# Side-chain substitutions in an antibody Fv against a Corynebacterium DUF5318 protein

The target was a DUF5318 domain-containing protein from Corynebacterium.

Target sequence: MPAILPWVSHGLERARLLRDYRADRIDESAVHDADFLLIAAANFHGYPTDKACPICDEPGLRTVYWVHGNELGRHTNTARSLEEIDEFSRAGLTFDLHEVEVCPACKWNFLLRTTMVLPQEPSQREPRE

Starting Fv, numbered sequentially along each chain: VH: QVQLQESGPGLVKPSETLSLTCTVSGFTYSKYSDHWVRQAPGKGLEWLGVIDSKGLLFYNTPFTSRLTISVDTSKNQFSLKLSSVTAADTAVYYCARREKGGIDHWGQGTLVTVSS VL: EIVLTQSPDFQSVTPKEKVTITCRASQSVGNDLHWYQQKPDQSPKLLIKHANELVSGIPSRFSGSGSGTDFTLTINSLEAEDAATYYCQQDYYLPVTFGQGTKLEIK

A model of the two together, with the target as the first chain:
Amino acid sequence: MPAILPWVSHGLERARLLRDYRADRIDESAVHDADFLLIAAANFHGYPTDKACPICDEPGLRTVYWVHGNELGRHTNTARSLEEIDEFSRAGLTFDLHEVEVCPACKWNFLLRTTMVLPQEPSQREPRE
Amino acid sequence: QVQLQESGPGLVKPSETLSLTCTVSGFTYSKYSDHWVRQAPGKGLEWLGVIDSKGLLFYNTPFTSRLTISVDTSKNQFSLKLSSVTAADTAVYYCARREKGGIDHWGQGTLVTVSS
Amino acid sequence: EIVLTQSPDFQSVTPKEKVTITCRASQSVGNDLHWYQQKPDQSPKLLIKHANELVSGIPSRFSGSGSGTDFTLTINSLEAEDAATYYCQQDYYLPVTFGQGTKLEIK
């Protein structure tokens, strides 16, 4: 497991958006906004959930993890598995981690939480010797 | 109309880095993805990778160790760097944009030859 | 990775005839299957998106059908200018993949 700071939750923003949507106060396009790459990443890299989409009620809501940061070099802004994220942490990198929920059926997506991944020191820095 | 134009050296030495830039002009939607596709002489189309309007990236598996795609939004450009090239990297390179399903817009293509 | 297999690889066709090209995906890609035309020394040109949506400016003699794993591009009443290589492409799964191509020539 990667070393991380406490998550910053966007749960209140999500609840407000869904409340406004159900009250007919926001445009349909705002809740069907996932683009091609995010949908394709959800189908390939996404983790299944037991949750239905909050918009279309279809099963199959997925969680996708995206990484961002200068230390990642060419890997910045890519979708990654939790195993790959842990590998980056063990390699001593510091970067932002975004957890996004995606509905491939209706293109709902939402940034659920963000954190910073820290270098994982014990296995790398233990002098054991 | 969206127009894409590849630019960069047509000849690259083995083991060096292939570097191309795509300049995008004309009207476009706010949501899109920008792709690099190549075609070796007499061969089919090979997809290299993508960067979208949110900056998200994906590199095709054979290229994950050698490929860098980047964007300069102030210049309406996106770029390809492919390190450690060999003769197998000789191809016509296309930049392309997907807006509304399928890849709607293609550059004219530029031949890059890898030769000593 | 999704393999797209086109059939036939090559076809020589008489003008005004109907042409059918097939594309079979190794797994379902829903309707995220697109068709391109490429003439010699030109870049690919999108013809059909989402299996059956004709792109604006493409002649109505082109049509597409299918979903899931089996897709068809049809040219009703072939014109001489339709001599080209045709590719199918999926973008439901990463990586994006293309079929191997179907070359059409005029008899």
């Amino acid at each position: 497991m990667p070393a991380i700071l406490p998550w910053v939750s966007h749960g209140l923003e999500r609840a407000r958006l869904l409340r406004d949507y159900r009250a007919d106060r926001i445009d349909e396009s705002a809740v069907h906004d996932a683009d091609f790459l995010l949908i394709a990443a959800a189908n390939f890299h996404g983790y299944p959930t037991d949750k239905a989409c909050p918009i279309c009620d279809e099963p199959g809501l997925r969680t996708v993890y995206w990484v961002h940061g200068n230390e990642l070099g060419r890997h910045t802004n890519t979708a990654r598995s939790l195993e790959e994220i842990d590998e980056f942490s063990r390699a001593g990198l510091t970067f932002d981690l975004h957890e996004v929920e995606v509905c491939p059926a209706c293109k709902w997506n939402f940034l659920l939480r963000t954190t910073m991944v820290l270098p994982q020191e014990p296995s790398q820095r233990e002098p054991r010797e | 109309q969206v127009q894409l134009q590849e630019s960069g050296p047509g000849l690259v030495k083995p083991s060096e880095t292939l570097s191309l830039t795509c300049t995008v002009s004309g009207f476009t939607y706010s949501k899109y993805s920008d792709h690099w596709v190549r075609q070796a002489p007499g061969k089919g189309l090979e997809w290299l990778g993508v960067i979208d309007s949110k900056g998200l990236l994906f590199y095709n598996t054979p290229f994950t160790s050698r490929l860098t795609i980047s964007v300069d939004t102030s210049k309406n450009q996106f770029s390809l760097k492919l390190s450690s090239v060999t003769a197998a990297d000789t191809a016509v390179y296309y930049c392309a944009r997907r807006e509304k399903g399928g890849i709607d817009h293609w550059g004219q293509g530029t031949l890059v030859t890898v030769s000593s | 990775e999704i393999v797209l297999t086109q059939s036939p690889d090559f076809q020589s066709v008489t003008p005004k005839e109907k042409v059918t090209i097939t594309c079979r995906a190794s797994q379902s890609v829903g309707n995220d299957l697109h068709w391109y035309q490429q003439k010699p020394d030109q870049s690919p040109k999108l013809l059909i998106k989402h299996a059956n949506e004709l792109v604006s400016g493409i002649p109505s003699r082109f049509s597409g059908s299918g979903s899931g794993t089996d897709f068809t591009l049809t040219i009703n009443s072939l014109e001489a200018e339709d001599a080209a290589t045709y590719y199918c492409q999926q973008d439901y799964y990463l990586p994006v993949t293309f079929g191997q191509g179907t070359k059409l020539e005029i008899k």

Every structure and outcome here was predicted by computation, and none was measured.

## 1. H:K31T and H:S33G

Both substitutions fell in CDR-H1 (H: and L: mark the heavy and light chains; target residues have no prefix). H:Lys31 had formed salt bridges with Asp33 and Asp35, while H:Ser33 lay against Phe36.

The result was a large predicted loss, so the starting design remained the baseline. The variant could not be placed reliably on the target. Removing a positive charge beside the aspartates was a plausible cause, though the glycine may also have contributed.

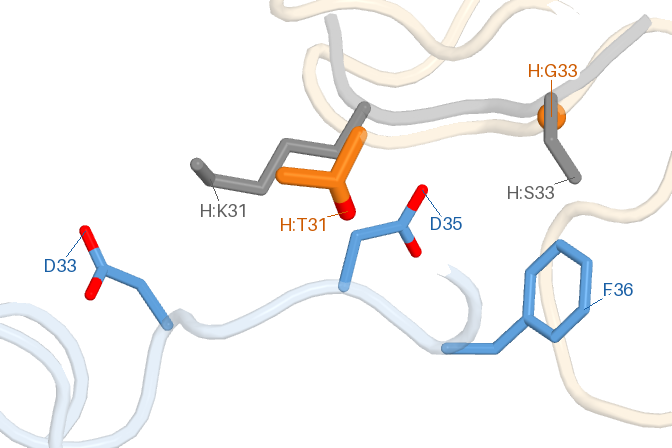
H:K31T and H:S33G, with old side chains in gray, new ones in orange, and target Asp33, Asp35 and Phe36 in blue. These views use one predicted model apiece and draw its polar contacts as dashes; some don't hold up in repeat predictions, and the text doesn't count them.

## 2. H:R98W, L:D91W and L:Y92L

H:Arg98 in CDR-H3 and L:Asp91 in CDR-L3 both touched Phe36, on a target helix. L:Tyr92 rested on Asn43 and hydrogen-bonded to it through the backbone.

This variant underperformed badly in silico and was dropped. No dependable binding mode emerged, perhaps because two tryptophans overfilled the space around Phe36.

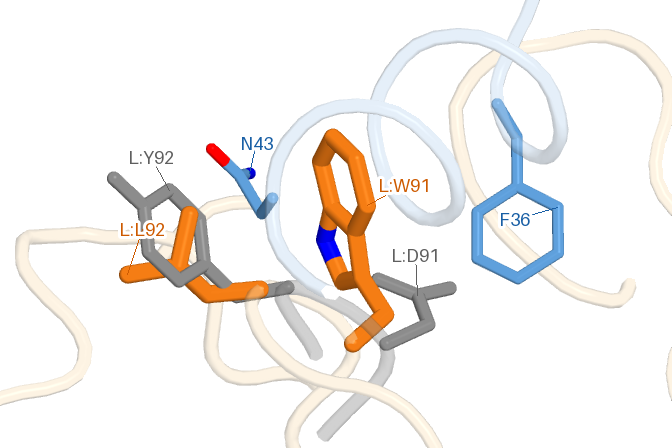
L:Y92L and L:D91W with target Phe36 and Asn43.

## 3. H:S33L and H:S53I

H:Ser33 contacted Phe36, whereas H:Ser53 in CDR-H2 only grazed Asp35.

The variant was predicted to bind far worse, and the baseline stood. Its placement was too uncertain to read contacts from. Leucine may have crowded Phe36, and isoleucine would make a poor neighbor for a carboxylate.

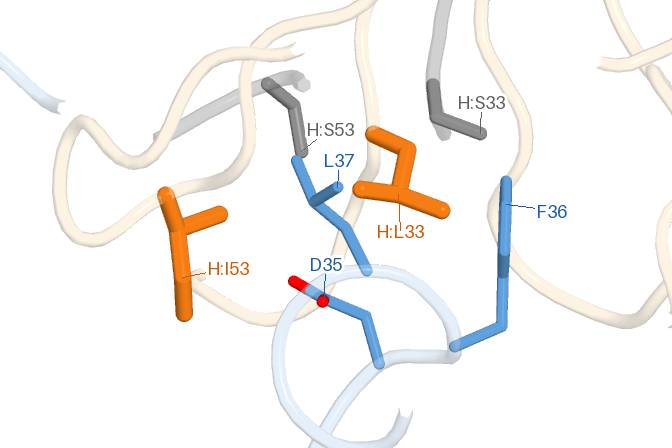
H:S33L and H:S53I beside target Asp35, Phe36 and Leu37.

## 4. H:G55E and H:F58H

In CDR-H2, the backbone of H:Gly55 hydrogen-bonded to Asn77, and H:Phe58 leaned on His45.

The pair gave a predicted gain and became the baseline. H:His58 still met His45, while H:Glu55 only brushed Asn77, so the contacts did not explain the improvement.

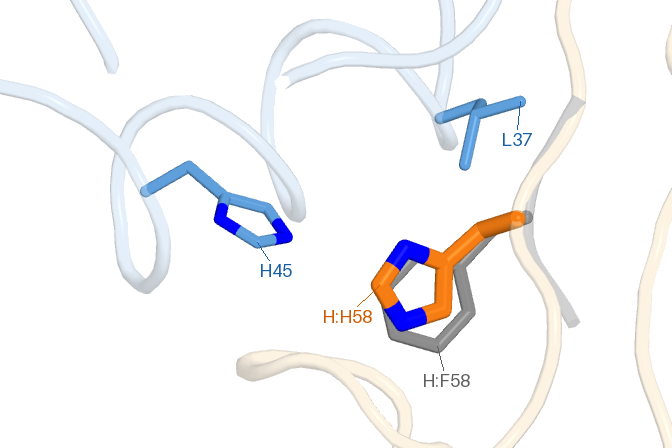
H:F58H with target Leu37 and His45.

## 5. H:L57K, H:R98K and L:Y92H

H:Leu57 in CDR-H2 lay against the strand residue Asn77, their backbones hydrogen-bonded. H:Arg98 touched Phe36, and L:Tyr92 engaged Asn43.

This variant outperformed the baseline in silico and replaced it. H:Lys57 kept the backbone bond, contacted Thr76 and hydrogen-bonded to the backbone of Arg74. H:Lys98 and L:His92 preserved their predecessors' contacts, and H:Lys54 gained a salt bridge to Asp35. The added polar interactions probably helped, although no single substitution could be credited.

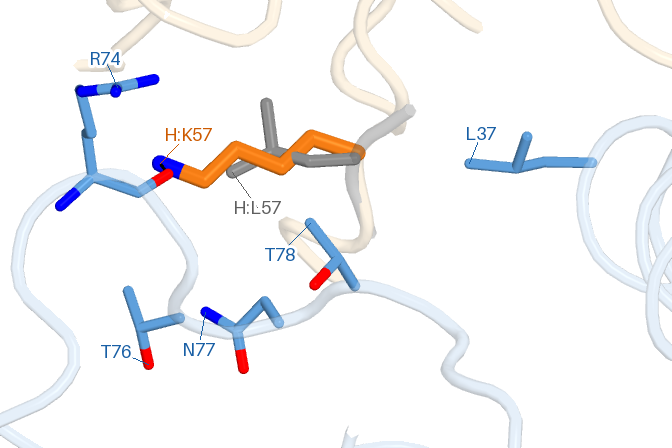
H:L57K near target Arg74, Thr76 and Asn77.

## 6. H:K100D and L:Y93V

H:Lys100 in CDR-H3 had no consistent target partner, and L:Tyr93 in CDR-L3 sat against Asn43.

Predicted binding improved, and both substitutions were carried forward. L:Val93 touched Phe44 as well as Asn43, H:His58 also met Phe44, and H:Asp100 made no lasting contact. The compact valine may have let the loops settle around Phe44, though an effect of the charge reversal could not be excluded.

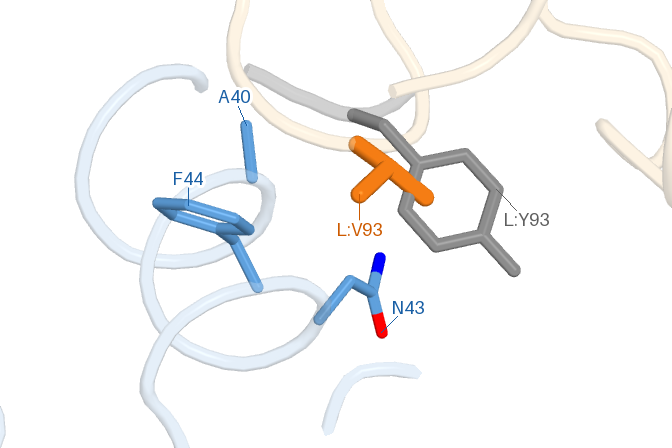
L:Y93V with target Ala40, Asn43 and Phe44.

## 7. H:S33V, H:Y59F and L:L94V

H:Ser33 bordered Phe36, and H:Tyr59 in CDR-H2 hydrogen-bonded to the Arg74 backbone. L:Leu94 in CDR-L3 covered Leu37, Ala40, Ala41 and Phe44.

A large predicted loss left the baseline unchanged. H:Phe59 touched Arg74 but lacked the hydroxyl for that bond, and the shorter L:Val94 reached only Ala40 and Phe44. H:Val33 still met Phe36, but H:His35 and L:Val96 no longer did, suggesting a looser fit around the helix.

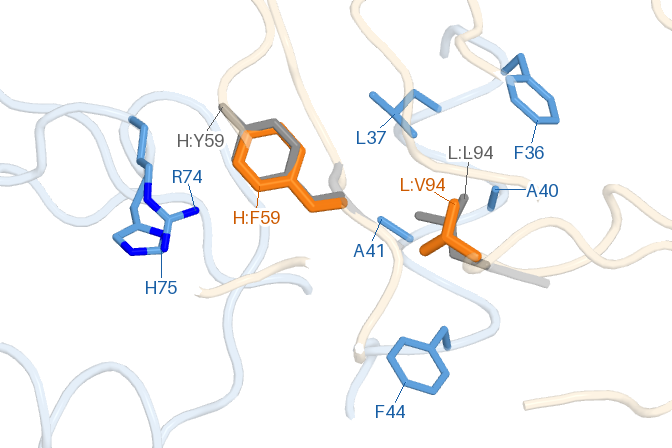
L:L94V and H:Y59F among target Leu37, Ala40, Ala41, Phe44 and Arg74.

## 8. H:H58F and L:D91I

H:His58, by now against Phe44, reverted to phenylalanine, and L:Asp91 beside Phe36 became isoleucine.

The variant was predicted to bind much worse and was discarded. Both new residues kept those aromatic partners, but the hydrogen bonds from H:Lys57 to Arg74 and L:His92 to Asn43 disappeared, along with the contact between L:Val93 and Asn43. The more hydrophobic side chains may have nudged their neighbors out of position.

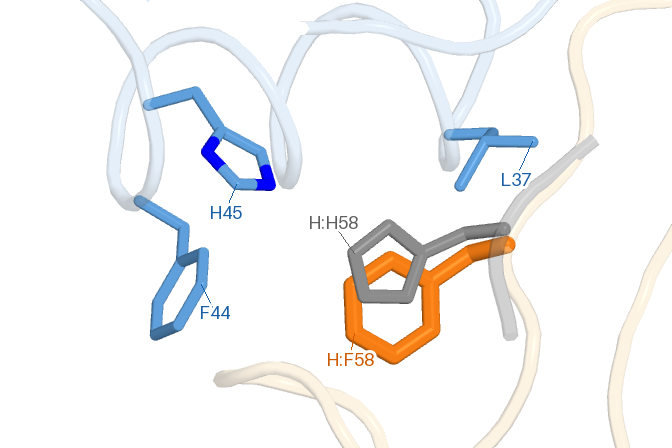
H:H58F with target Leu37, Phe44 and His45.

## 9. H:K31N, H:K57I and L:G30S

H:Lys31 formed a salt bridge with Asp35, and H:Lys57 bonded to the backbones of Arg74 and Asn77. L:Gly30 in CDR-L1 had no regular contact.

This combination underperformed in silico and was not kept. H:Asn31 hydrogen-bonded to the Asp33 backbone but gave up the salt bridge. H:Ile57 held the Asn77 bond and lay against Asn77 and Thr78, yet lost Arg74, while L:Ser30 stayed uninvolved. The new contacts apparently did not make up for the missing lysines.

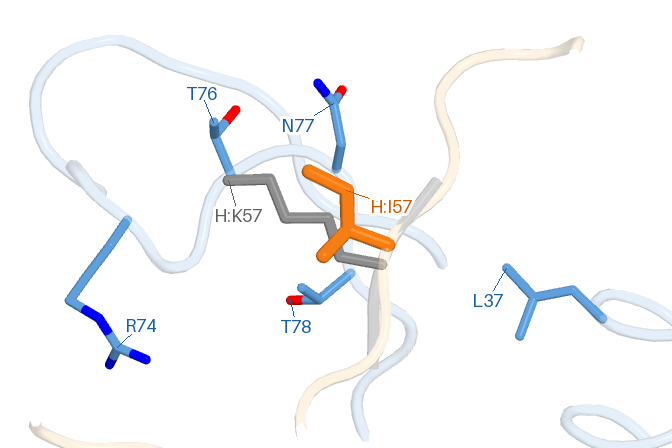
H:K57I beside target Arg74, Asn77 and Thr78.

## 10. H:K54H, H:E55Q and H:K57Y

Within CDR-H2, H:Lys54 paired with Asp35, H:Glu55 skimmed Asn77, and H:Lys57 bonded to Arg74 and Asn77.

The predicted loss was large, and the baseline held. No trustworthy complex was obtained, possibly because neither ring could reproduce lysine's flexible reach and positive charge.

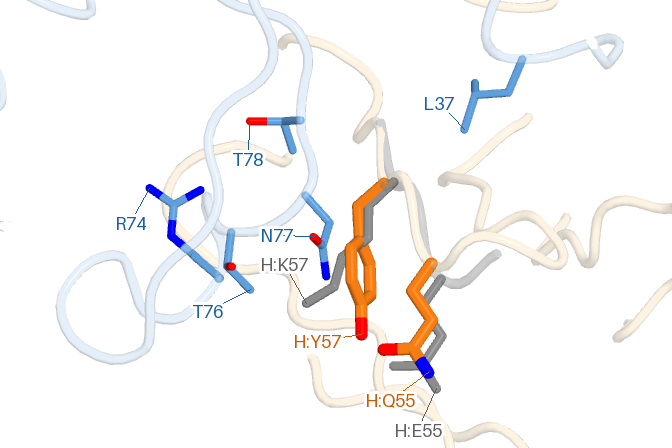
H:K57Y and H:E55Q with target Arg74, Thr76 and Asn77.

## 11. H:S33G and H:V50I

H:Ser33 touched Phe36, and H:Val50 in CDR-H2 touched Leu37.

In silico, the variant underperformed by a wide margin and was set aside. H:Ile50 reached both residues and H:Tyr32 picked up Phe36, but H:Gly33 and H:His35 lost hold of that ring. The H:Lys31 salt bridge and the bond from H:Lys57 to Arg74 also went. Reshaping this pocket seemed to disturb the polar contacts around it.

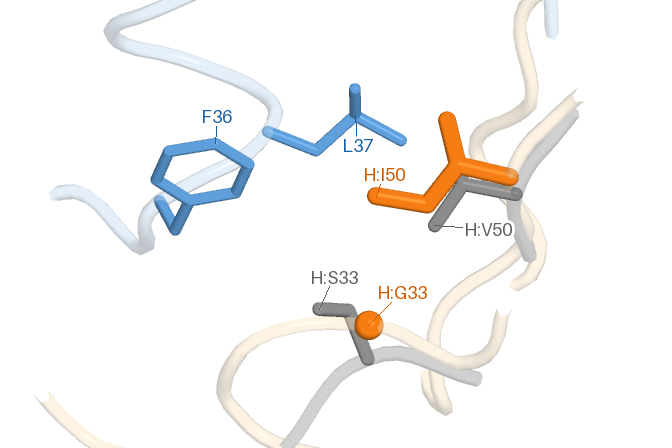
H:V50I and H:S33G near target Phe36 and Leu37.

## 12. H:K57I and H:K98R

H:Lys57 was bonded to Arg74 and Asn77, and H:Lys98 flanked Phe36.

The variant was predicted to bind worse, so both lysines stayed. H:Arg98 still met Phe36, while H:Ile57 again traded the Arg74 bond for packing against Asn77 and Thr78. H:Lys54 also lost its salt bridge. Undoing the polar interactions gained in variant 5 was the likely cost.

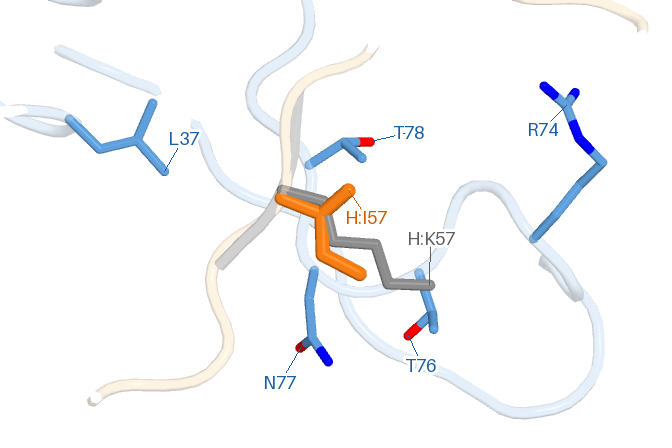
H:K57I with target Arg74, Thr76, Asn77 and Thr78.

## 13. H:V50F and H:K57H

H:Val50 rested on Leu37, and H:Lys57 held its bonds to Arg74 and Asn77.

A large predicted loss ruled this variant out. Its position on the target was unresolved. Phenylalanine may have been too bulky beside Leu37, and histidine too short to reach Arg74.

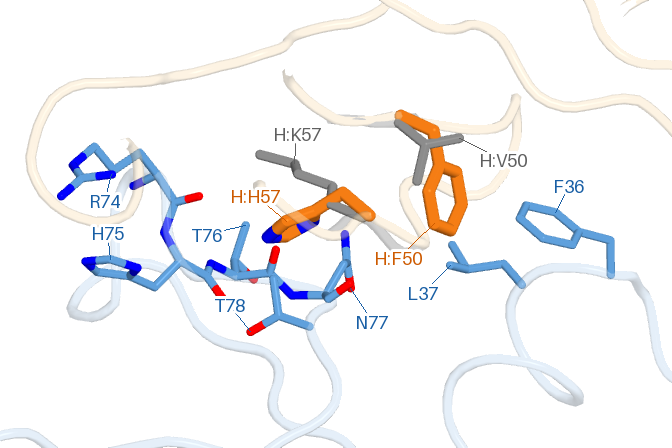
H:K57H and H:V50F, superimposed on the baseline's pose, with target Phe36, Leu37, Arg74 and Asn77.

## 14. H:L56M and L:H92W

H:Leu56 in CDR-H2 contacted the strand residue Trp66, and the backbone of L:His92 hydrogen-bonded to Asn43.

The pair outperformed the baseline in silico and was retained. H:Met56 stretched across Trp66, His68 and Asn77. L:Trp92 kept the backbone bond and covered Ile39, Asn43 and Pro104. L:Leu94 gained a backbone bond with Ala40, although H:Asp52 left Leu37. Broader packing by either or both new side chains probably contributed.

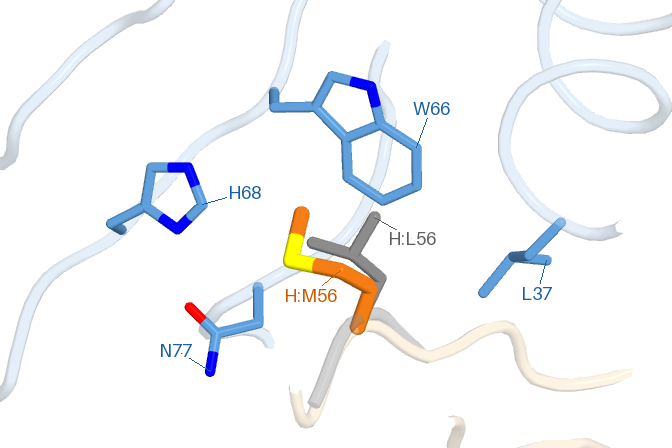
H:L56M with target Trp66, His68 and Asn77.

## The final design and what the target favored

Variant 14 was the best overall and was predicted to bind far better than the start, in a confidently modelled interface. It carried H:G55E, H:L56M, H:L57K, H:F58H, H:R98K, H:K100D, L:Y92W and L:Y93V.

Final sequence: VH: QVQLQESGPGLVKPSETLSLTCTVSGFTYSKYSDHWVRQAPGKGLEWLGVIDSKEMKHYNTPFTSRLTISVDTSKNQFSLKLSSVTAADTAVYYCARKEDGGIDHWGQGTLVTVSS VL: EIVLTQSPDFQSVTPKEKVTITCRASQSVGNDLHWYQQKPDQSPKLLIKHANELVSGIPSRFSGSGSGTDFTLTINSLEAEDAATYYCQQDWVLPVTFGQGTKLEIK

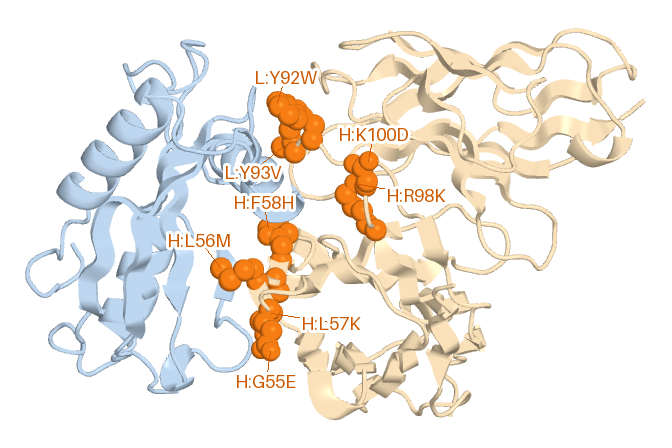
The final complex, with the target in pale blue, the binder in pale orange and side chains that differ from the start as orange spheres.

Substitutions always came in groups, so preferences at single positions remained inferences. Around Phe36 and Leu37, the predictions favored a pocket of small H:Ser33 and H:Val50 together with H:His35, H:Lys98, L:Asp91 and L:Val96. Further along the helix, they favored aromatic L:Trp92, aliphatic L:Val93 and L:Leu94, and the polar ring of H:His58. Flexible H:Met56 suited the Trp66 and His68 patch.

The preferred polar anchors were positive H:Lys31 and H:Lys54 beside Asp35, and the hydrogen-bond donors H:Lys57 and H:Tyr59 facing the Arg74 backbone. The predictions disfavored variants that removed these anchors, shortened L:Leu94, replaced H:Ser33 with glycine or a hydrophobic residue, or added bulk around Phe36 and Leu37.